Engineer: The target is an Lcl C-terminal domain-containing protein from Marinomonas: MNKFLIASMLTGVLAVQAQAACNTSTIAATTPNENFTIDEDNGVVLDHTTGLMWKRCVEGFTGADCRSGDAMQSTFVAAVEHIDALNEGEGFAGYNDWRLPNVKELRSIVEERCARPSLNEEVFPLKNTDAADDRTTINSMTLFTSTPTSYYDSTDTFIWTVSFGTGELDRSSLQEYNYIRFFRLVRDAH

The starting design is a 66-residue minibinder: NIFDGLTIEELEELIEETEAILKEVVREFNEKVDSDEEPSIKEIVKVVKTLNALKEVKRQLEEAAQ

Here is the predicted structure of the unmutated complex.
């Protein structure tokens, strides 16, 4: 096979695979790369449109590309206690003011033209795994927010969550201590 | 656990009261959405921890009574 044909085929395959994850033909990106400054060495992302700084990896994932470790699933209380311990200890990237995002903040990083995940993975990488069950879970993670809610005519109380399978809102009961979710950290830049 | 020594009925009453407090704290949080700073979830976390402790003691008593 001609060397020129091999090089052309490899280039074409990579370009097609990158574009097949999202609907780029009819829907504009809602989290385009130019909105963000990525600091790979310190593991943070500055969002210029919101003034928020994100911890780049979902909590539990580590490394410059978030490909190491395992994502933490925890109760709401355990997630907040983990963040408190982080801030009281060494912190992260030189900061000690990390928190859960509120529901509006977390929705701001949903990539509306993508699914499974509804996330710009160039800015917010996810662990690439060969295990199909792990890949499905990672690509559809439901994350806690700090925004509580309740039904008008009920004593039930909840915390809003965002599913990154399609970007939809859902709720986790604050009265059920066994519900476990993923979470990501944010802070106000400056 | 500071709730040890209570009866199941006493625990159920405290759980109901704690759930009512939780709903009130959530309501207050949502009413203060546009304050100068975002309302803190610390009070919500404290009430949820109290609720979890009550439910755990009740669960243990129910298991012991089987």
């Amino acid at each position: 096979m001609n060397k020129f044909l091999i090089a052309s085929m490899l280039t074409g395959v990579l370009a097609v695979q990158a574009q097949a994850a999202c609907n780029t033909s009819t829907i504009a990106a809602t989290t385009p790369n130019e909105n963000f400054t990525i600091d790979e060495d310190n593991g943070v992302v500055l969002d210029h449109t919101t003034g928020l700084m994100w911890k780049r990896c979902v909590e539990g994932f580590t490394g410059a590309d978030c490909r190491s470790g395992d994502a933490m699933q925890s109760t709401f209380v355990a997630a907040v206690e983990h963040i408190d311990a982080l801030n009281e200890g060494e912190g992260f990237a030189g900061y000690n003011d990390w928190r859960l995002p509120n529901v509006k903040e977390l929705r701001s990083i949903v990539e509306e033209r993508c699914a499974r995940p509804s996330l710009n993975e160039e800015v917010f990488p996810l662990k690439n795994t060969d295990a199909a069950d792990d890949r499905t879970t990672i690509n559809s993670m439901t994350l806690f927010t700090s925004t509580p809610t309740s039904y008008y005519d009920s004593t039930d109380t909840f915390i809003w969550t965002v599913s990154f399978g399609t970007g939809e809102l859902d709720r986790s009961s604050l009265q059920e201590y066994n519900y476990i979710r993923f979470f990501r950290l944010v802070r106000d830049a400056h | 656990n500071i709730f040890d020594g209570l009866t199941i009925e006493e625990l159920e009453e405290l759980i109901e009261e704690t759930e009512a407090i939780l709903k009130e704290v959530v309501r207050e949080f949502n009413e203060k959405v546009d304050s100068d700073e975002e309302p803190s979830i610390k009070e919500i976390v404290k009430v949820v921890k109290t609720l979890n402790a009550l439910k755990e003691v009740k669960r243990q008593l129910e298991e012991a009574a089987q």

Where does it sit?

Analyst: Binder helix 1 lies along the target loop from P148 to T157. Helix 2 covers the target's hydrophobic F76, V77 and V80, forms a salt bridge with E81 and reaches the loop around Q175. All structures and effects here are computed predictions, and real binding may differ.

Engineer: Does the candidate with L51A and N52G outperform the start?

Analyst: No, it is predicted to do far worse. Binder L51 originally rests against target Q175, while N52 grazes V77. The candidate cannot be placed reliably; lost packing and a helix-loosening glycine are plausible causes.

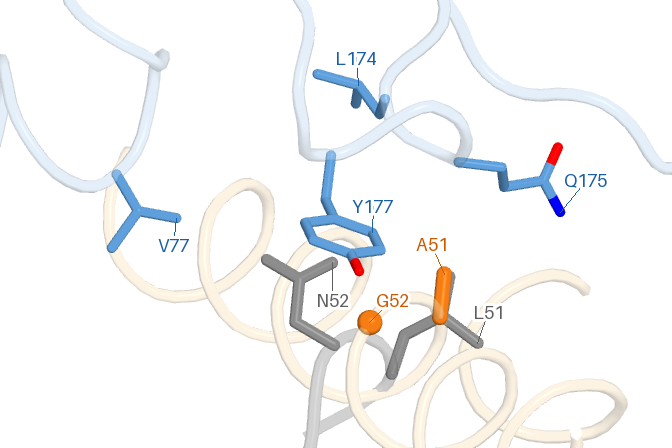
L51A and N52G near target V77 and Q175, with old side chains gray, new ones orange and target residues blue. These views use one predicted model apiece and draw its polar contacts as dashes; the text counts only contacts that most of the models share.

Engineer: Do E19I, N30D, K49L and E56R tighten binding?

Analyst: No, predicted binding is far weaker, with no dependable pose. Hydrophobic replacements cannot keep binder E19's hydrogen bond to target Q175 or K49's salt bridge to E81, which may contribute.

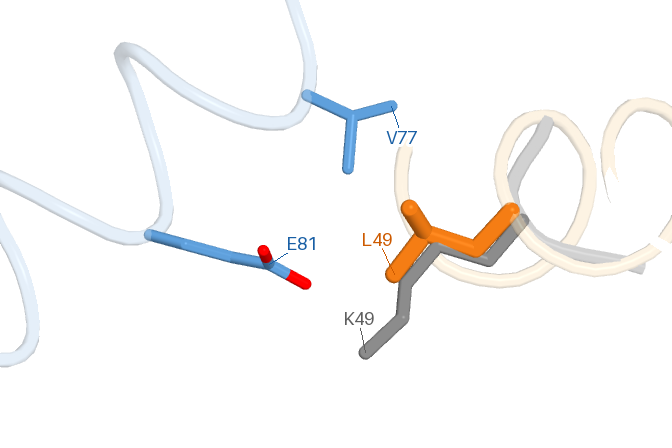
K49L laid onto the earlier pose, beside target V77 and E81.

Engineer: Rate E19V, L22K, F29Y and V48F.

Analyst: Most likely very harmful, and no clear binding position emerges. Binder L22 packs against target T157, and V48 against V77 and L174. A charge at the first and a bulky ring at the second may not fit.

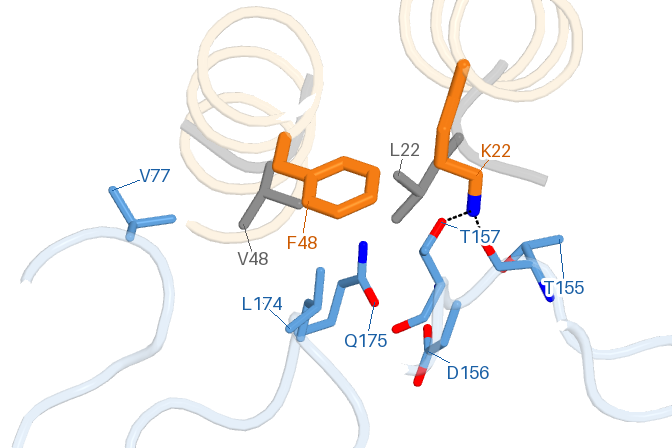
L22K and V48F near target V77, T157 and L174.

Engineer: Evaluate I41A, L51V, K55R and E56D.

Analyst: They probably underperform the start by far, leaving placement uncertain. Binder I41 covers target F76, V80 and S146, and alanine is presumably too small for that patch.

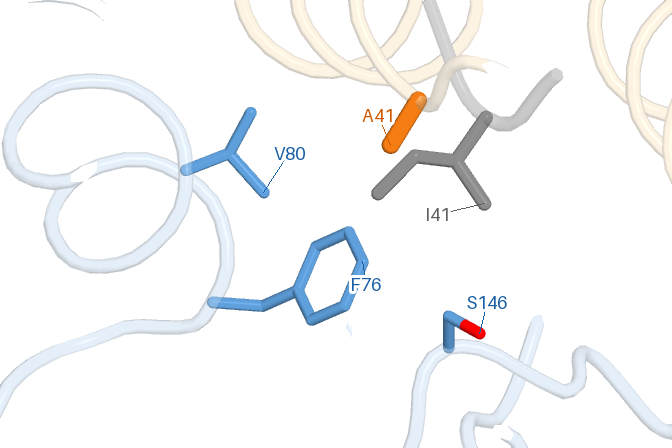
I41A beside target F76, V80 and S146.

Engineer: Is the candidate with E19S and N52W worse?

Analyst: No, it is predicted to be better and becomes the current lead. Binder S19 keeps the hydrogen bond to target Q175. Where N52 only brushed V77, W52 packs against target T75, V77, E176 and Y177 and hydrogen-bonds to L174's backbone. Binder K55 gains a salt bridge to E176, and E56 a hydrogen bond to Y177. The broad indole plausibly fills unused space, though neither edit is tested alone.

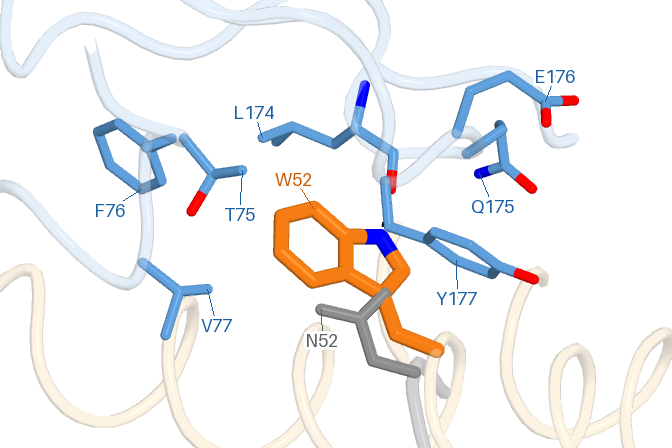
N52W among target T75, V77, L174, E176 and Y177.

Engineer: Do K49R, W52Y, K55E and E56D beat the current lead?

Analyst: No, they are expected to fall far short. Binder Y52 keeps the backbone bond but loses target T75 and E176. E55 gives up its bonds to Q175 and E176, whose negative charge may repel it, and D56 loses Y177.

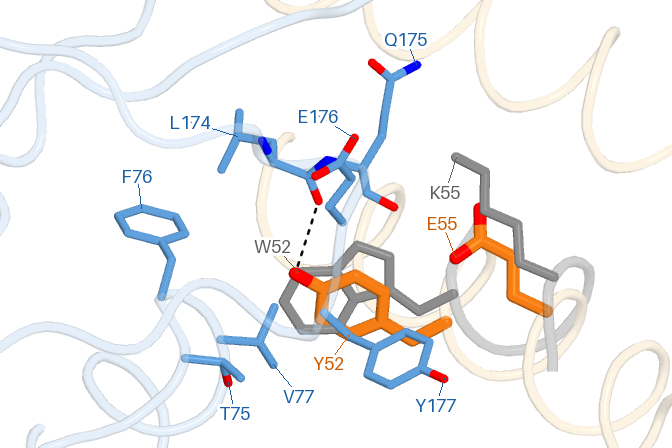
W52Y and K55E near target Q175, E176 and Y177.

Engineer: Is binding tighter with F29Y, N30L, I41L and E43D?

Analyst: Yes, in the prediction, and all four carry forward. Binder Y29 still rests on target P148 and adds a hydrogen bond to S146's backbone. L30 packs against P148, which N30 hardly reached. L41 keeps isoleucine's partners, and D43 makes no lasting contact. The gains around the proline may outweigh S19's lost bond to target Q175.

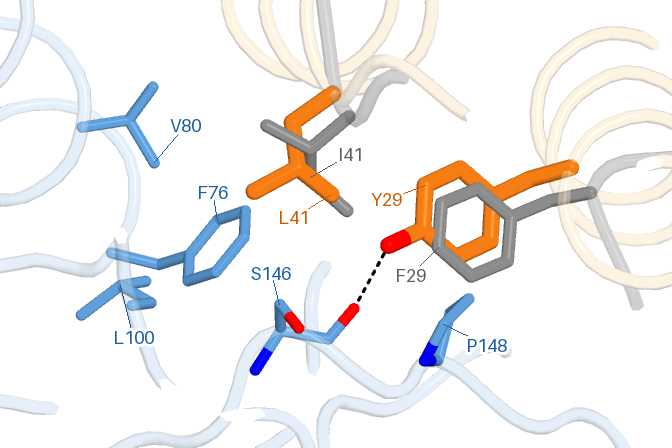
I41L and F29Y near target F76, V80, S146 and P148.

Engineer: How do you rate T18S, P39A, L51I and R59K?

Analyst: Most likely beneficial, making this the current lead. Binder I51 meets target Q175 as leucine did, positions 18 and 39 have no steady contact, and K59 drops arginine's bond to Y177. W52 trades target T75 and V77 for Q175 and N178, K49 adds packing against E81, and K55 loses its salt bridge. These mixed changes don't clearly explain the gain.

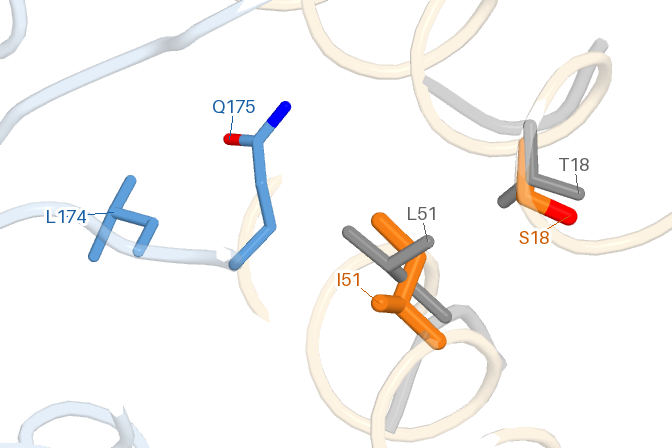
L51I and T18S, with target L174 and Q175.

Engineer: How do V26I, L30F, L41F and I44V compare?

Analyst: They probably underperform badly. Binder I26 keeps target P148 but loses T149 and T157, and the shorter V44 leaves P148. The current lead's hydrogen bonds from K23 to the backbone of target Y151, Y152 and S154 also vanish. Added bulk may displace helix 1.

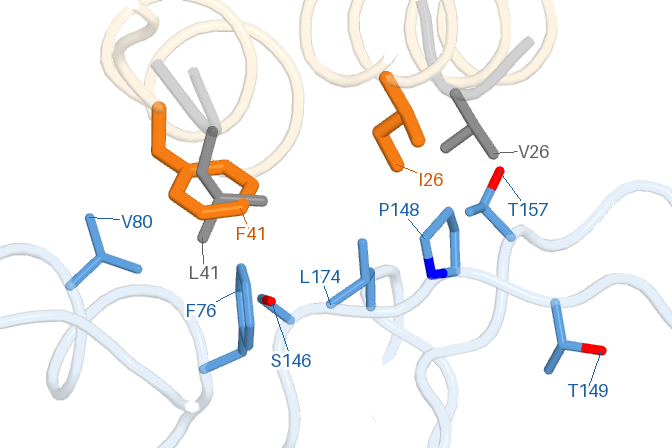
L41F and V26I near target F76, P148, T149 and T157.

Engineer: Is binding worse with L22E, L30M, K49I and K55V?

Analyst: Yes, far worse as modelled. Binder E22 adds hydrogen bonds to target T157 and Q175, but I49 loses the E81 salt bridge and V55 the Q175 backbone bond. K23 swaps its loop bonds for one to target T155. The new polar contacts apparently cannot compensate.

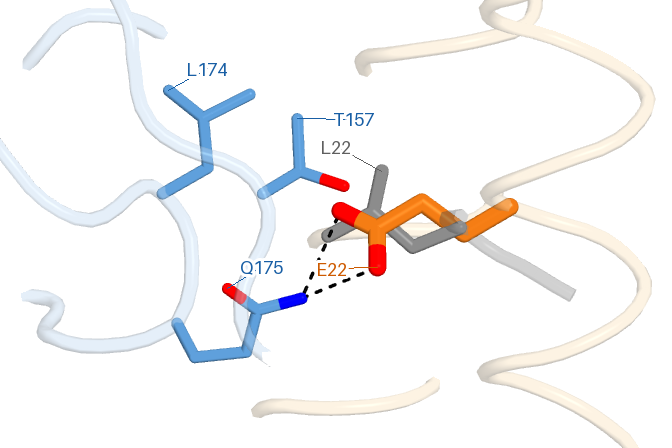
L22E beside target T157, L174 and Q175.

Engineer: Is it fair to say L22F, K23I, V26A and L41I outperform the current lead?

Analyst: No, a large drop is predicted. Binder F22 reaches target L174, but I23, lacking lysine's amine, lets go of the loop, and the small A26 loses T149 and T157. Y29's bond to target S146 goes too.

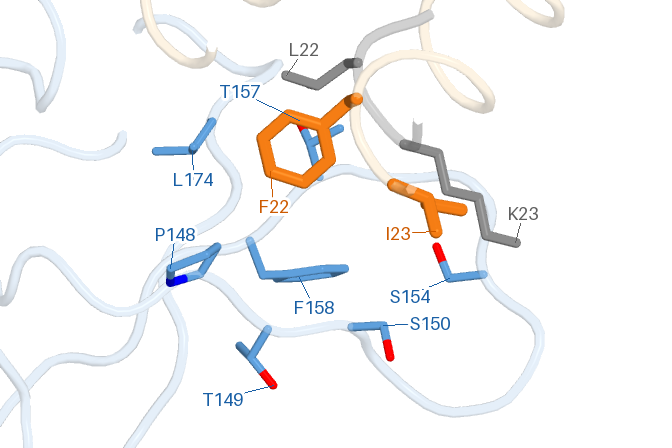
K23I and L22F near target S154, T157 and L174.

Engineer: Does the candidate with K23Y, V26T, I44V and W52Q bind more tightly?

Analyst: No, computed binding is much weaker. Binder Y23 leans on target S150 without lysine's backbone bonds, T26 loses T149, and V44 loses P148. Q52 retains none of tryptophan's contacts, so both helices seem to lose their hold.

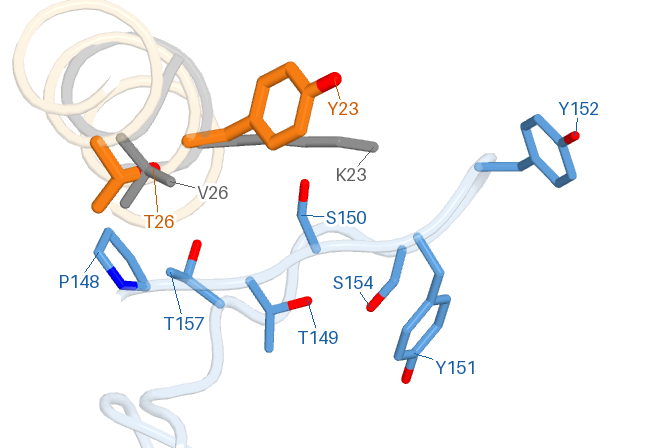
K23Y and V26T along the target loop from P148 to T157.

Engineer: Rate L41N and K49D.

Analyst: Very harmful, most likely, with no trustworthy pose. Binder L41 lies against target F76, a poor setting for polar asparagine. K49 pairs with target E81, which aspartate would probably repel.

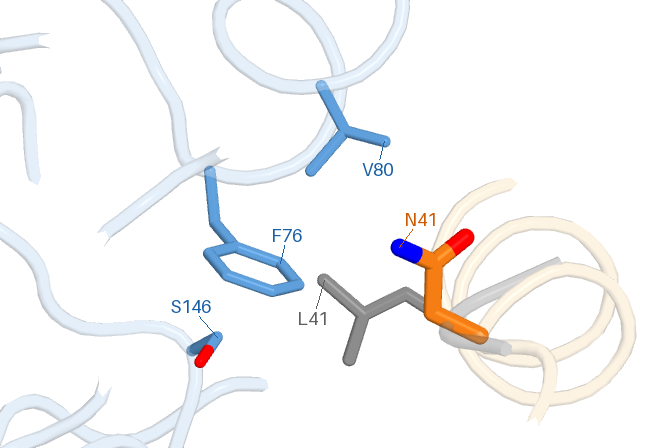
L41N laid onto the earlier pose, beside target F76, V80 and S146.

Engineer: Evaluate E16Y, S19T, L30N and K55Q.

Analyst: They probably underperform. Binder Y16 stays off the interface, T19 packs against target T155, and N30 bonds to P148's backbone. However, Q55 loses the bond to target Q175, and W52 loses E176 and N178, which may cost more.

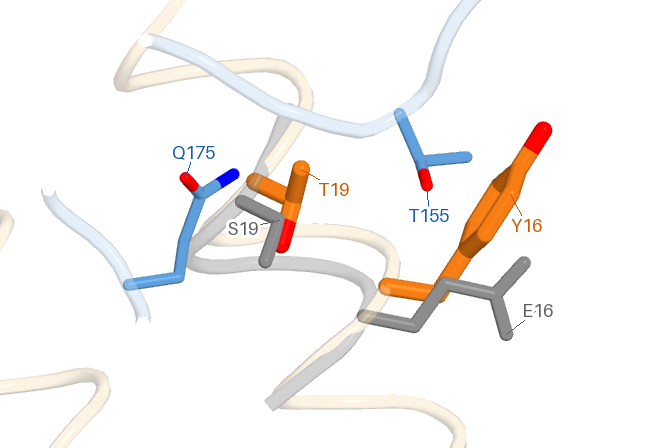
S19T and E16Y, with target T155 and Q175.

Engineer: Is the candidate with L41N, K49R, I51Y and W52F worse?

Analyst: Yes, it is predicted to be far worse. Binder R49 keeps the salt bridge and Y51 still meets target Q175, but N41 only skims F76 and S146. F52 lacks the indole NH to bond with target L174, and K23's loop bonds disappear.

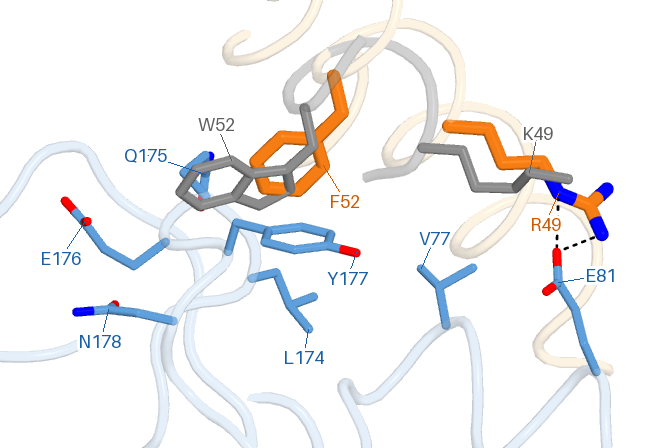
W52F and K49R near target E81, L174 and Y177.

Engineer: Which design is best overall?

Analyst: The one carrying T18S, E19S, F29Y, N30L, P39A, I41L, E43D, L51I, N52W and R59K. Its interface is confidently modelled, and it is predicted to bind far better than the start: NIFDGLTIEELEELIEESSAILKEVVREYLEKVDSDEEASLKDIVKVVKTIWALKEVKKQLEEAAQ

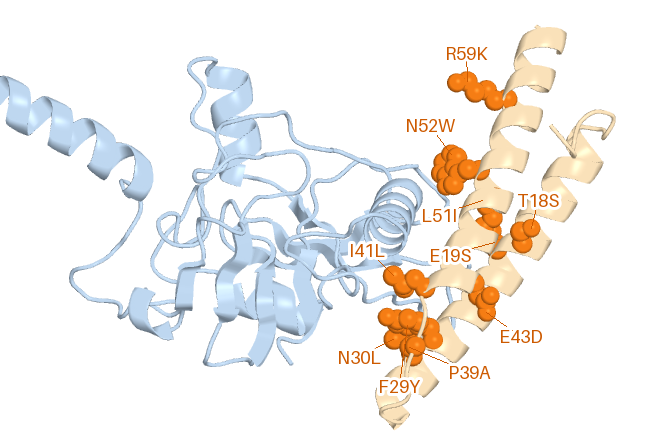
The final complex, with the target pale blue, the binder pale orange and changed side chains as orange spheres.

Engineer: What does this target want from a binder?

Analyst: On binder helix 1, the predictions favor K23 donating hydrogen bonds to the target's loop backbone, compact hydrophobic L22 and V26 against T157, and Y29 and L30 around P148, with the tyrosine also bonding to S146.

On helix 2, they favor aliphatic side chains at 41, 44, 45 and 48 over target F76, V77, V80, P148 and L174, and a positive charge at 49 facing E81. Binder W52 supplies both broad packing and a backbone bond on the target's L174–N178 loop, flanked by I51 and K55 at Q175.

They disfavor candidates that replace binder K23, W52 or K55, shrink I44, put a small or polar residue at 41, or remove the positive charge at 49. Because the edits come in groups, each single-position preference remains an inference.